# Reshaping a nanobody against EthD

We began with a 119-residue nanobody: QVQLVESGGGLVQPGGSLRLSCAASGSVSDASLMGWYRQAPGEQRESVASMNGDGGTLYADSVKGRFTISRDNAKNTVALQMNSLKPEDTAVYYCHALARINRQYQFYWGQGTQVTVSS

Its target was the ethyl tert-butyl ether degradation protein EthD, from Alphaproteobacteria: MPMPRFKMLVFSEPFEGREEDFNTWYTGRHLDDICALPGFSGAQRFKLHSVSMGKTLNKYLAIYDLEHDDPDWVVENMFAHRDTAAMPIDPAFNLDATTVMVYEELTPPVTAKS

Folding the sequences together gives this model.
């Protein structure tokens, strides 16, 4: 049986005036620190480009690939490692403004035909 | 709605012991992770000890073998037994919890309790 796949979406933003420190830390090590933990198989960061409809969202998004029978344990274990030597968190990271969501994959990826 | 209240801090001589306790109010009995952070003046805060929902523990290297975390889910409490205390353990200690509320993960903090290790 194939292991279930999920995406963990992390919407976040820095404290005011701390954007450069936030991006340097996030891109420089944080994705790798999370992906070193069990259950994560990849990650990518995105910056908000535009909002066509709906409410304002956080300026930054990180999407992590999860493969595990217990995604709640994976997320719990990730939070247990925050602010340890294995996963330092930069002071620019505004935890109170952060949202973490986990979605189960319903389909394999679909690619456009040329 | 969710409050974490620390107790047990104080002044102790090097080599002494303290036991910190954290009582949770509200729905933190559903917490998947509970633990302790500390922050000394002029330093970044650090995770000291944590225990996840399945009982697994994680300790900072600087406290391994000296500190022990425990939980009493029936009383909705987490405790930190601190033995062989050193001056470098002087800090404000914060209880924290990760809870799922409306299927959303939220991180909660106590107000902190001072631990001072000095002659």
């Amino acid at each position: 049986m194939p292991m279930p796949r999920f995406k963990m979406l992390v919407f976040s933003e820095p404290f005011e005036g701390r954007e450069e420190d936030f991006n340097t830390w996030y891109t420089g090590r944080h994705l790798d620190d999370i992906c070193a933990l069990p259950g994560f198989s990849g990650a990518q960061r995105f910056k908000l480009h535009s909002v066509s409809m709906g409410k304002t969202l956080n300026k930054y998004l990180a999407i992590y690939d999860l493969e595990h029978d217990d995604p709640d344990w994976v997320v719990e274990n990730m939070f247990a490692h925050r602010d340890t030597a294995a996963m330092p968190i930069d002071p620019a990271f505004n935890l109170d403004a952060t949202t973490v969501m986990v979605y189960e994959e319903l389909t394999p990826p679909v690619t456009a035909k040329s | 709605q969710v409050q974490l209240v620390e107790s047990g801090g104080g002044l102790v001589q090097p080599g002494g012991s303290l036991r910190l306790s954290c009582a949770a109010s509200g729905s933190v009995s559903d917490a998947s992770l509970m633990g302790w952070y500390r922050q000394a003046p002029g330093e970044q805060r650090e995770s000291v000890a944590s225990m996840n929902g399945d009982g697994g523990t994680l300790y900072a290297d600087s406290v391994k073998g000296r500190f022990t975390i425990s939980r009493d889910n029936a009383k909705n409490t987490v405790a930190l037994q601190m033995n062989s205390l050193k001056p470098e353990d002087t800090a404000v200690y914060y209880c924290h919890a990760l809870a799922r509320i409306n299927r959303q993960y939220q991180f909660y903090w106590g107000q902190g309790t001072q631990v001072t290790v000095s002659s």

Every structure and outcome here was predicted by computation, and none came from an assay. Numbering runs sequentially along each chain, not by an antibody scheme.

The nanobody's CDR loops lay along the target's helical stretch from Asp72 to His81. Its framework residues Tyr37 and Ser47 hydrogen-bonded to the loop beyond, around the target's Asp83. Each variant was built on the baseline, the best design so far, and mutations always refer to the binder.

## Gly53Lys and Leu58Ile

This pair was likely a wash for binding, so the baseline stayed. Gly53's backbone had hydrogen-bonded to the target's Glu76, whereas lysine found no steady partner. Ile58 rested on the target's Ala80 and His81, just as leucine had.

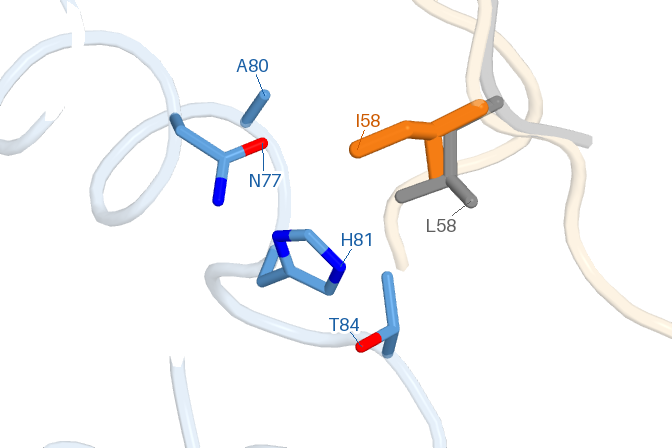
Leu58Ile beside the target's Ala80 and His81, with the old side chain gray, the new one orange and target residues blue. The close-ups each come from a single predicted structure, whose polar contacts are dashed; the description keeps to bonds found in a majority of the models.

## Ala31Leu and Gly56Thr

These mutations were a predicted gain for binding and entered the baseline. Neither position held a steady target contact before or after, so any benefit was probably indirect. Elsewhere, the binder's Asp54 acquired a hydrogen bond to the target's Trp73.

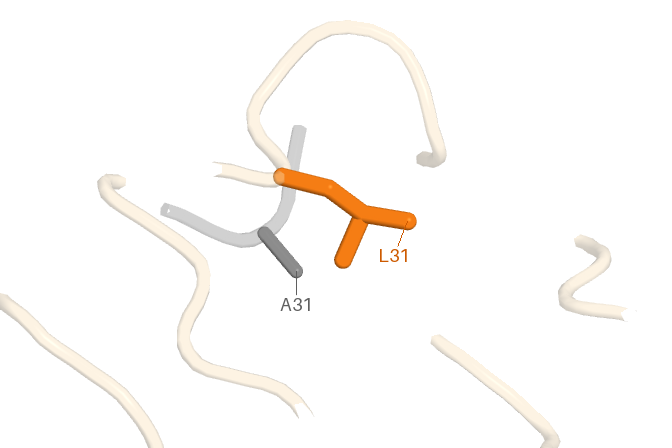
Ala31Leu, with no target residue near enough to draw.

## Gly53Arg, Leu58Phe and Tyr105Arg

Against the baseline, this variant was predicted to bind far more weakly, and was dropped. Arg105 replaced a hydrogen bond to the target's Asp72 with a salt bridge, and Phe58 reached the target's Thr84. But Arg53 merely grazed the target's Glu76, losing glycine's backbone hydrogen bond, and Asp54 let go of the target's Trp73. CDR2 may have been disturbed.

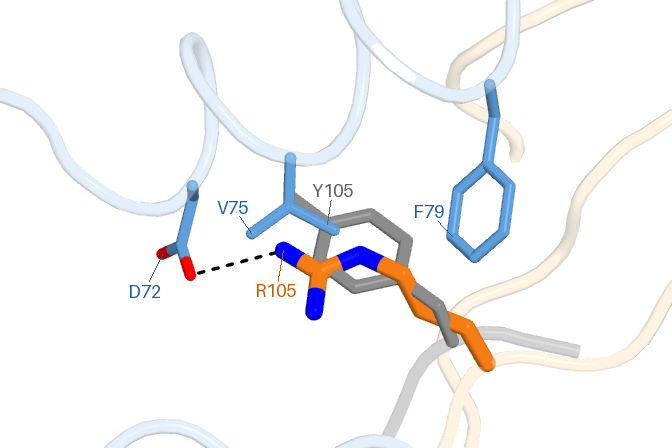
Tyr105Arg with the target's Asp72, Val75 and Phe79.

## Ser32Arg, Asn52Leu and Leu58Ile

This trio was a predicted improvement and became the baseline. Where serine had hardly reached the target's Glu76, Arg32 formed a salt bridge. Asn52 had leaned on that glutamate alone; Leu52 also covered the target's Trp73 and Asn77, while Ile58 added the target's Ala80 to its His81 contact. Charge pairing and broader nonpolar cover plausibly outweighed the backbone hydrogen bonds lost to Glu76.

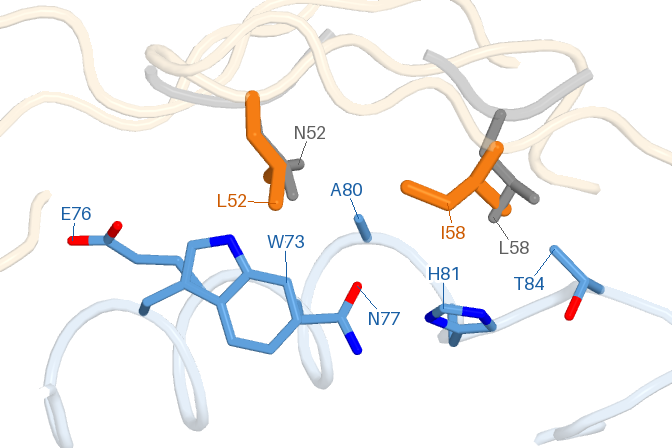
Asn52Leu and Leu58Ile with the target's Trp73, Glu76, Asn77, Ala80 and His81.

## Arg32Ala, Leu52Thr and Ala99Arg

Together these were a large predicted loss for binding, and the baseline stood. Ala32 still touched the target's Glu76 but could not form a salt bridge. The shorter Thr52 only brushed the target's Trp73, giving up leucine's broad contact. Position 99 had no steady partner either way.

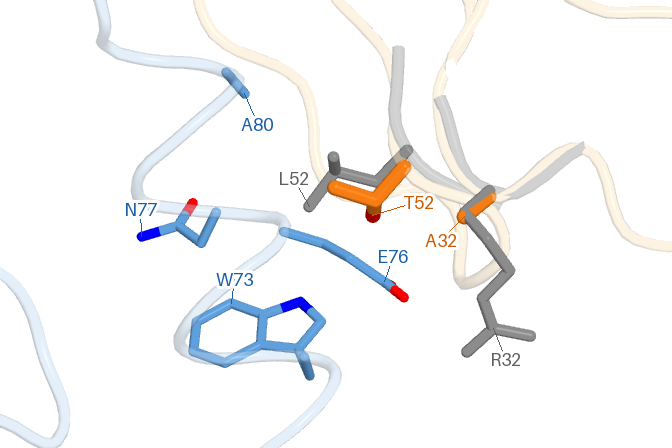
Leu52Thr and Arg32Ala with the target's Trp73, Glu76 and Asn77.

## Ser50Trp, Leu52Ile and Phe107Trp

Here the modelled binding was weaker than the baseline's, and nothing was kept. Each position retained its target partners: Ala80 for Trp50, Trp73, Glu76 and Asn77 for Ile52, and Phe79 and Arg82 for Trp107. The contacts left the decline unexplained.

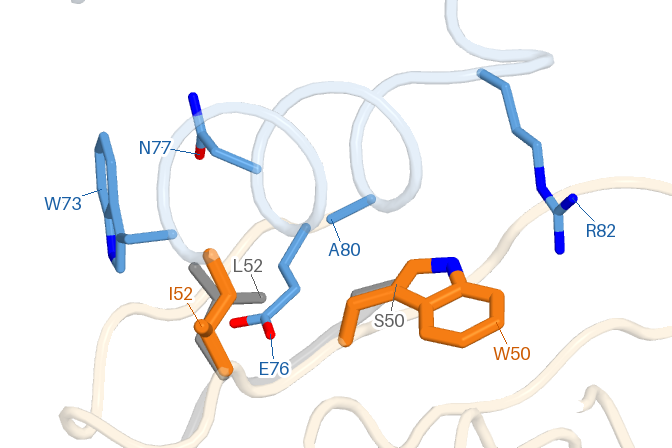
Leu52Ile and Ser50Trp near the target's Trp73, Asn77 and Ala80.

## Leu52Tyr, Thr56Glu and Ile58Leu

This set was likely a setback for binding and was discarded. Tyr52 added a hydrogen bond to the target's Asn77 and contact with its Ala80, while Leu58 kept isoleucine's partners. Glu56 hydrogen-bonded to the target's Trp73, but Asp54 stopped doing so. The framework also lost its Tyr37 hydrogen bond to the target's Asp83 and its touch on Pro91, so local gains may have cost fit elsewhere.

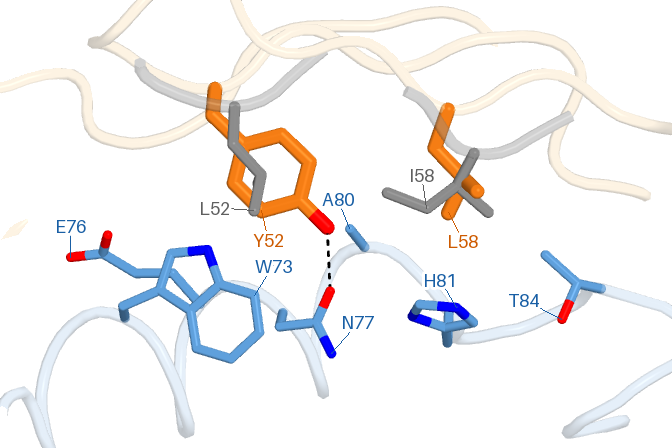
Leu52Tyr and Ile58Leu with the target's Trp73, Asn77, Ala80 and His81.

## Leu33Val and Leu52Lys

This pair was a heavy loss for predicted binding, leaving the baseline unchanged. The shorter Val33 kept the target's Ala80 but missed its Phe79, which the binder's Phe107 also released. Lys52 hydrogen-bonded to the target's Asn77 but left Trp73 and Glu76. Both changes apparently thinned the nonpolar packing.

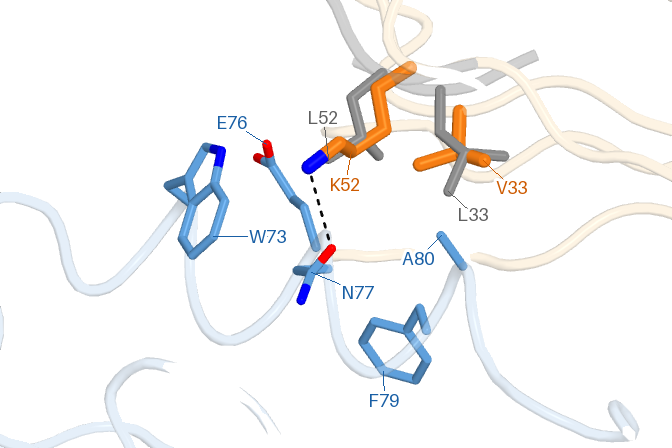
Leu52Lys and Leu33Val with the target's Trp73, Asn77, Phe79 and Ala80.

## Thr56Ser, Ile58Thr and Arg100Ala

Variant and baseline were predicted to bind about equally, so the baseline remained. Ser56 skimmed the target's Trp73 as threonine had, and Thr58 preserved contact with the target's Ala80 and His81. Ala100 surrendered the salt bridge to the target's Asp72, suggesting that this pairing was dispensable.

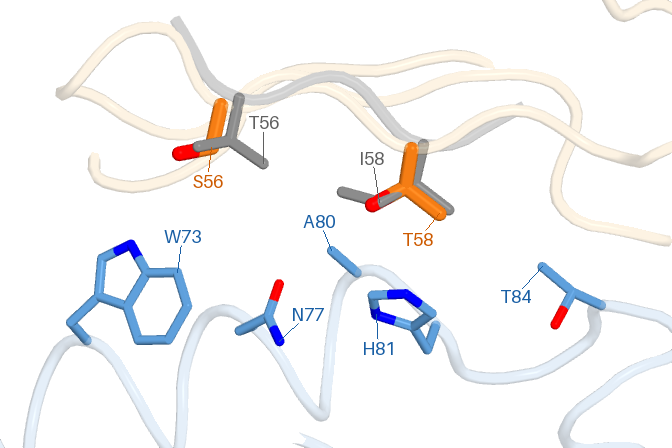
Ile58Thr and Thr56Ser near the target's Trp73, Ala80 and His81.

## Gln104Arg and Tyr105Ser

These were likely an improvement in binding and were carried forward. Position 104 had no steady target contact in either form. Tyr105 had hydrogen-bonded to the target's Glu76 and lain against its Phe79, and serine did neither. Contacts did not explain the gain, though added positive charge might suit this acidic region.

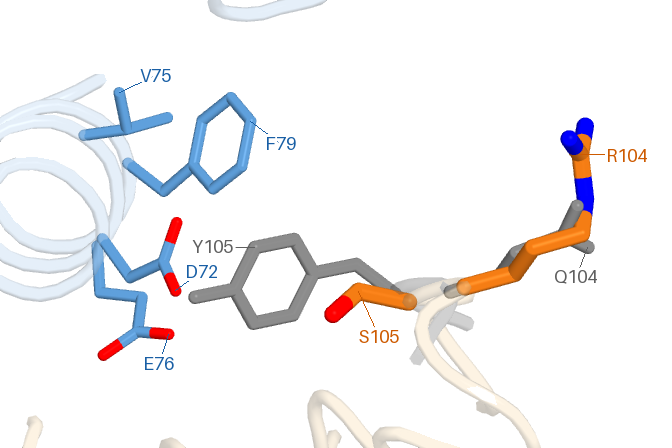
Gln104Arg and Tyr105Ser near the target's Asp72, Glu76 and Phe79.

## Leu33Asn and Phe107Trp

The pair was a severe predicted loss for binding and was rejected. No reliable pose emerged, so the new contacts were unknown. Both original side chains had pressed on the target's Phe79, and polar asparagine seemed a poor replacement against that ring.

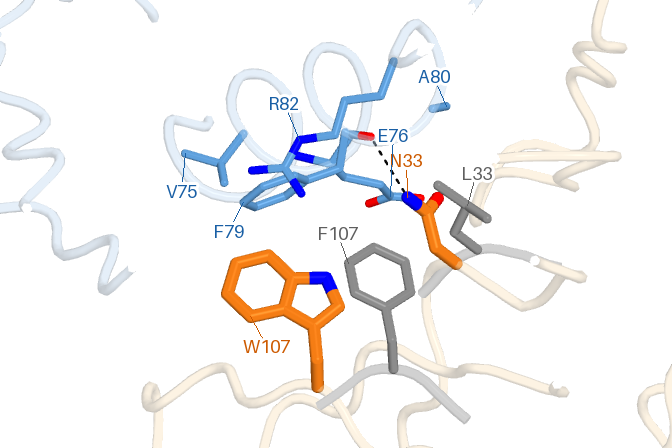
Leu33Asn and Phe107Trp near the target's Phe79 and Ala80.

## Arg32Tyr and Leu52Phe

Compared with the baseline, this variant was expected to bind much more weakly and was set aside. Its placement was also uncertain. Tyrosine could not reproduce the salt bridge to the target's Glu76, and phenylalanine may have fitted poorly in leucine's place beside the target's Trp73.

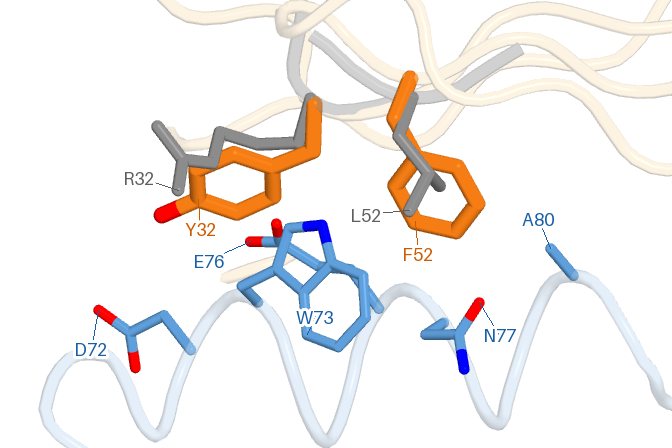
Leu52Phe and Arg32Tyr, laid onto the earlier design's pose, near the target's Trp73, Glu76 and Asn77.

## Asp54Arg and Leu98Arg

This combination was likely a major setback for binding, so the baseline held. Arg54 lay against the target's Trp73 without aspartate's hydrogen bond. Arg98 still met the target's Phe79, but brought charge into a nonpolar contact, probably at the cost of shedding water.

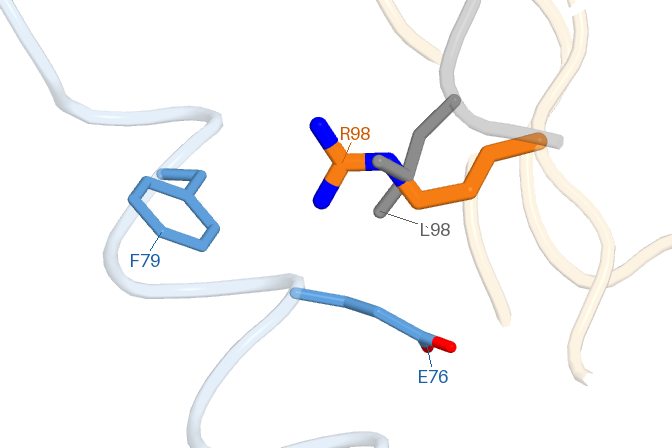
Leu98Arg with the target's Glu76 and Phe79.

## Ser50Pro and Phe107Val

These mutations were a large computed loss for binding and were not kept. The smaller Val107 no longer reached the target's Phe79. Pro50 retained serine's contact with the target's Ala80, although proline, lacking a backbone NH, may have strained the binder's strand.

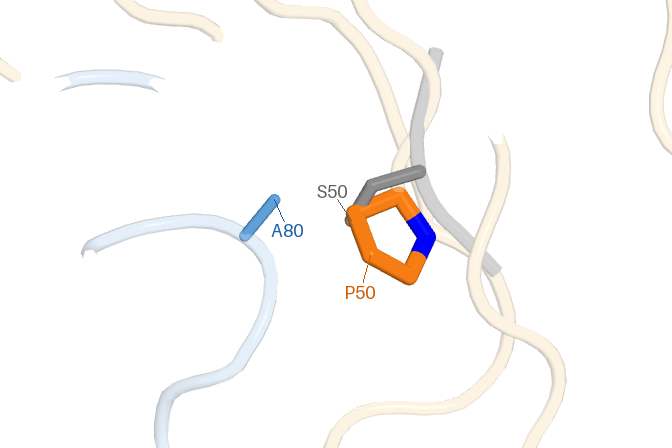
Ser50Pro beside the target's Ala80.

## Leu52Asn and Asp54Tyr

Next to the baseline, this variant's predicted binding was far weaker, and it was dropped. Asn52 scarcely met the target's Trp73 and lost leucine's hold on Glu76 and Asn77. Tyr54 touched that tryptophan without a hydrogen bond, so both changes plausibly loosened CDR2.

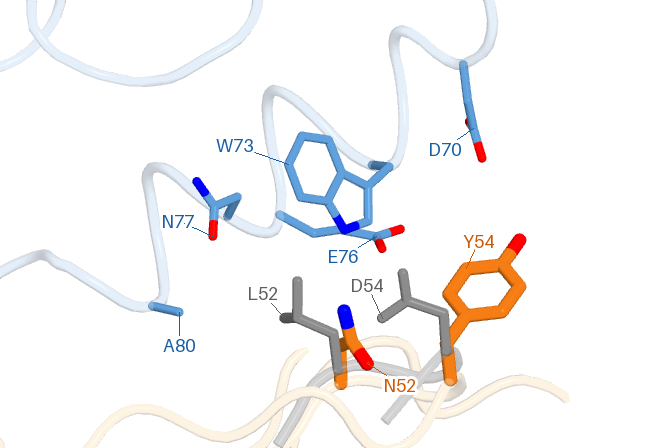
Leu52Asn and Asp54Tyr with the target's Trp73, Glu76 and Asn77.

## Asp54Asn and Arg100Tyr

This pair was likely a substantial setback for binding and was discarded. Asn54 lost the hydrogen bond to the target's Trp73, and Tyr100 traded the salt bridge with the target's Asp72 for simple contact. Since that bridge had seemed dispensable earlier, losing aspartate or adding tyrosine's bulk was the likelier cause.

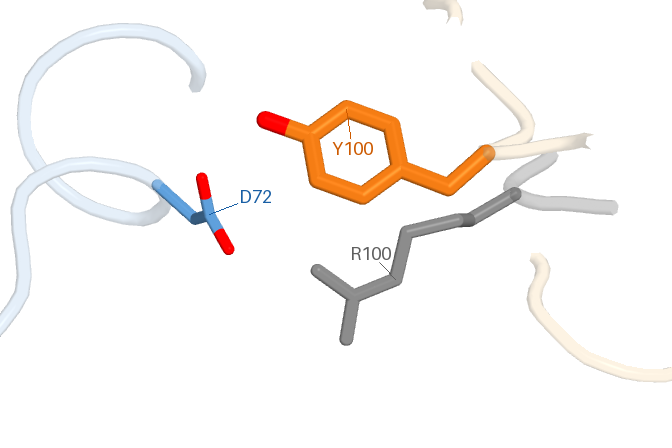
Arg100Tyr beside the target's Asp72.

## What this target wants

The best design combined Ala31Leu, Ser32Arg, Asn52Leu, Gly56Thr, Leu58Ile, Gln104Arg and Tyr105Ser: QVQLVESGGGLVQPGGSLRLSCAASGSVSDLRLMGWYRQAPGEQRESVASMLGDGTTIYADSVKGRFTISRDNAKNTVALQMNSLKPEDTAVYYCHALARINRRSQFYWGQGTQVTVSS

It was predicted to bind far better than the start, with a confidently modelled interface.

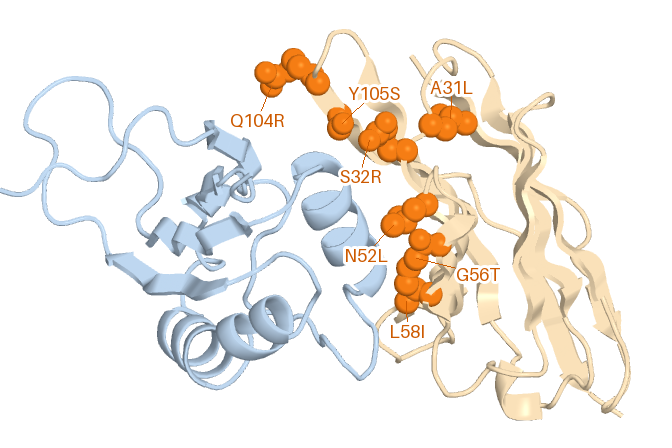
The final complex, with the target pale blue, the binder pale orange and side chains that differ from the start as orange spheres.

Because mutations came in groups, individual roles remained inferences. The predictions favored nonpolar Leu33, Leu98 and Phe107 around the target's Phe79, and Leu52 across the target's Trp73, Glu76 and Asn77. They also favored positive Arg32 opposite the target's Glu76, and Asp54 accepting a hydrogen bond from its Trp73. Framework residues Tyr37 and Ser47, never mutated, held the target's Asp83.

Position 58 appeared to tolerate leucine, isoleucine or threonine, and position 105 needed no large side chain. The predictions argued against shorter or polar side chains around the target's Phe79, against bulk or proline at binder position 50, and against replacing Arg32, Leu52 or Asp54, even where the substitute offered extra contacts.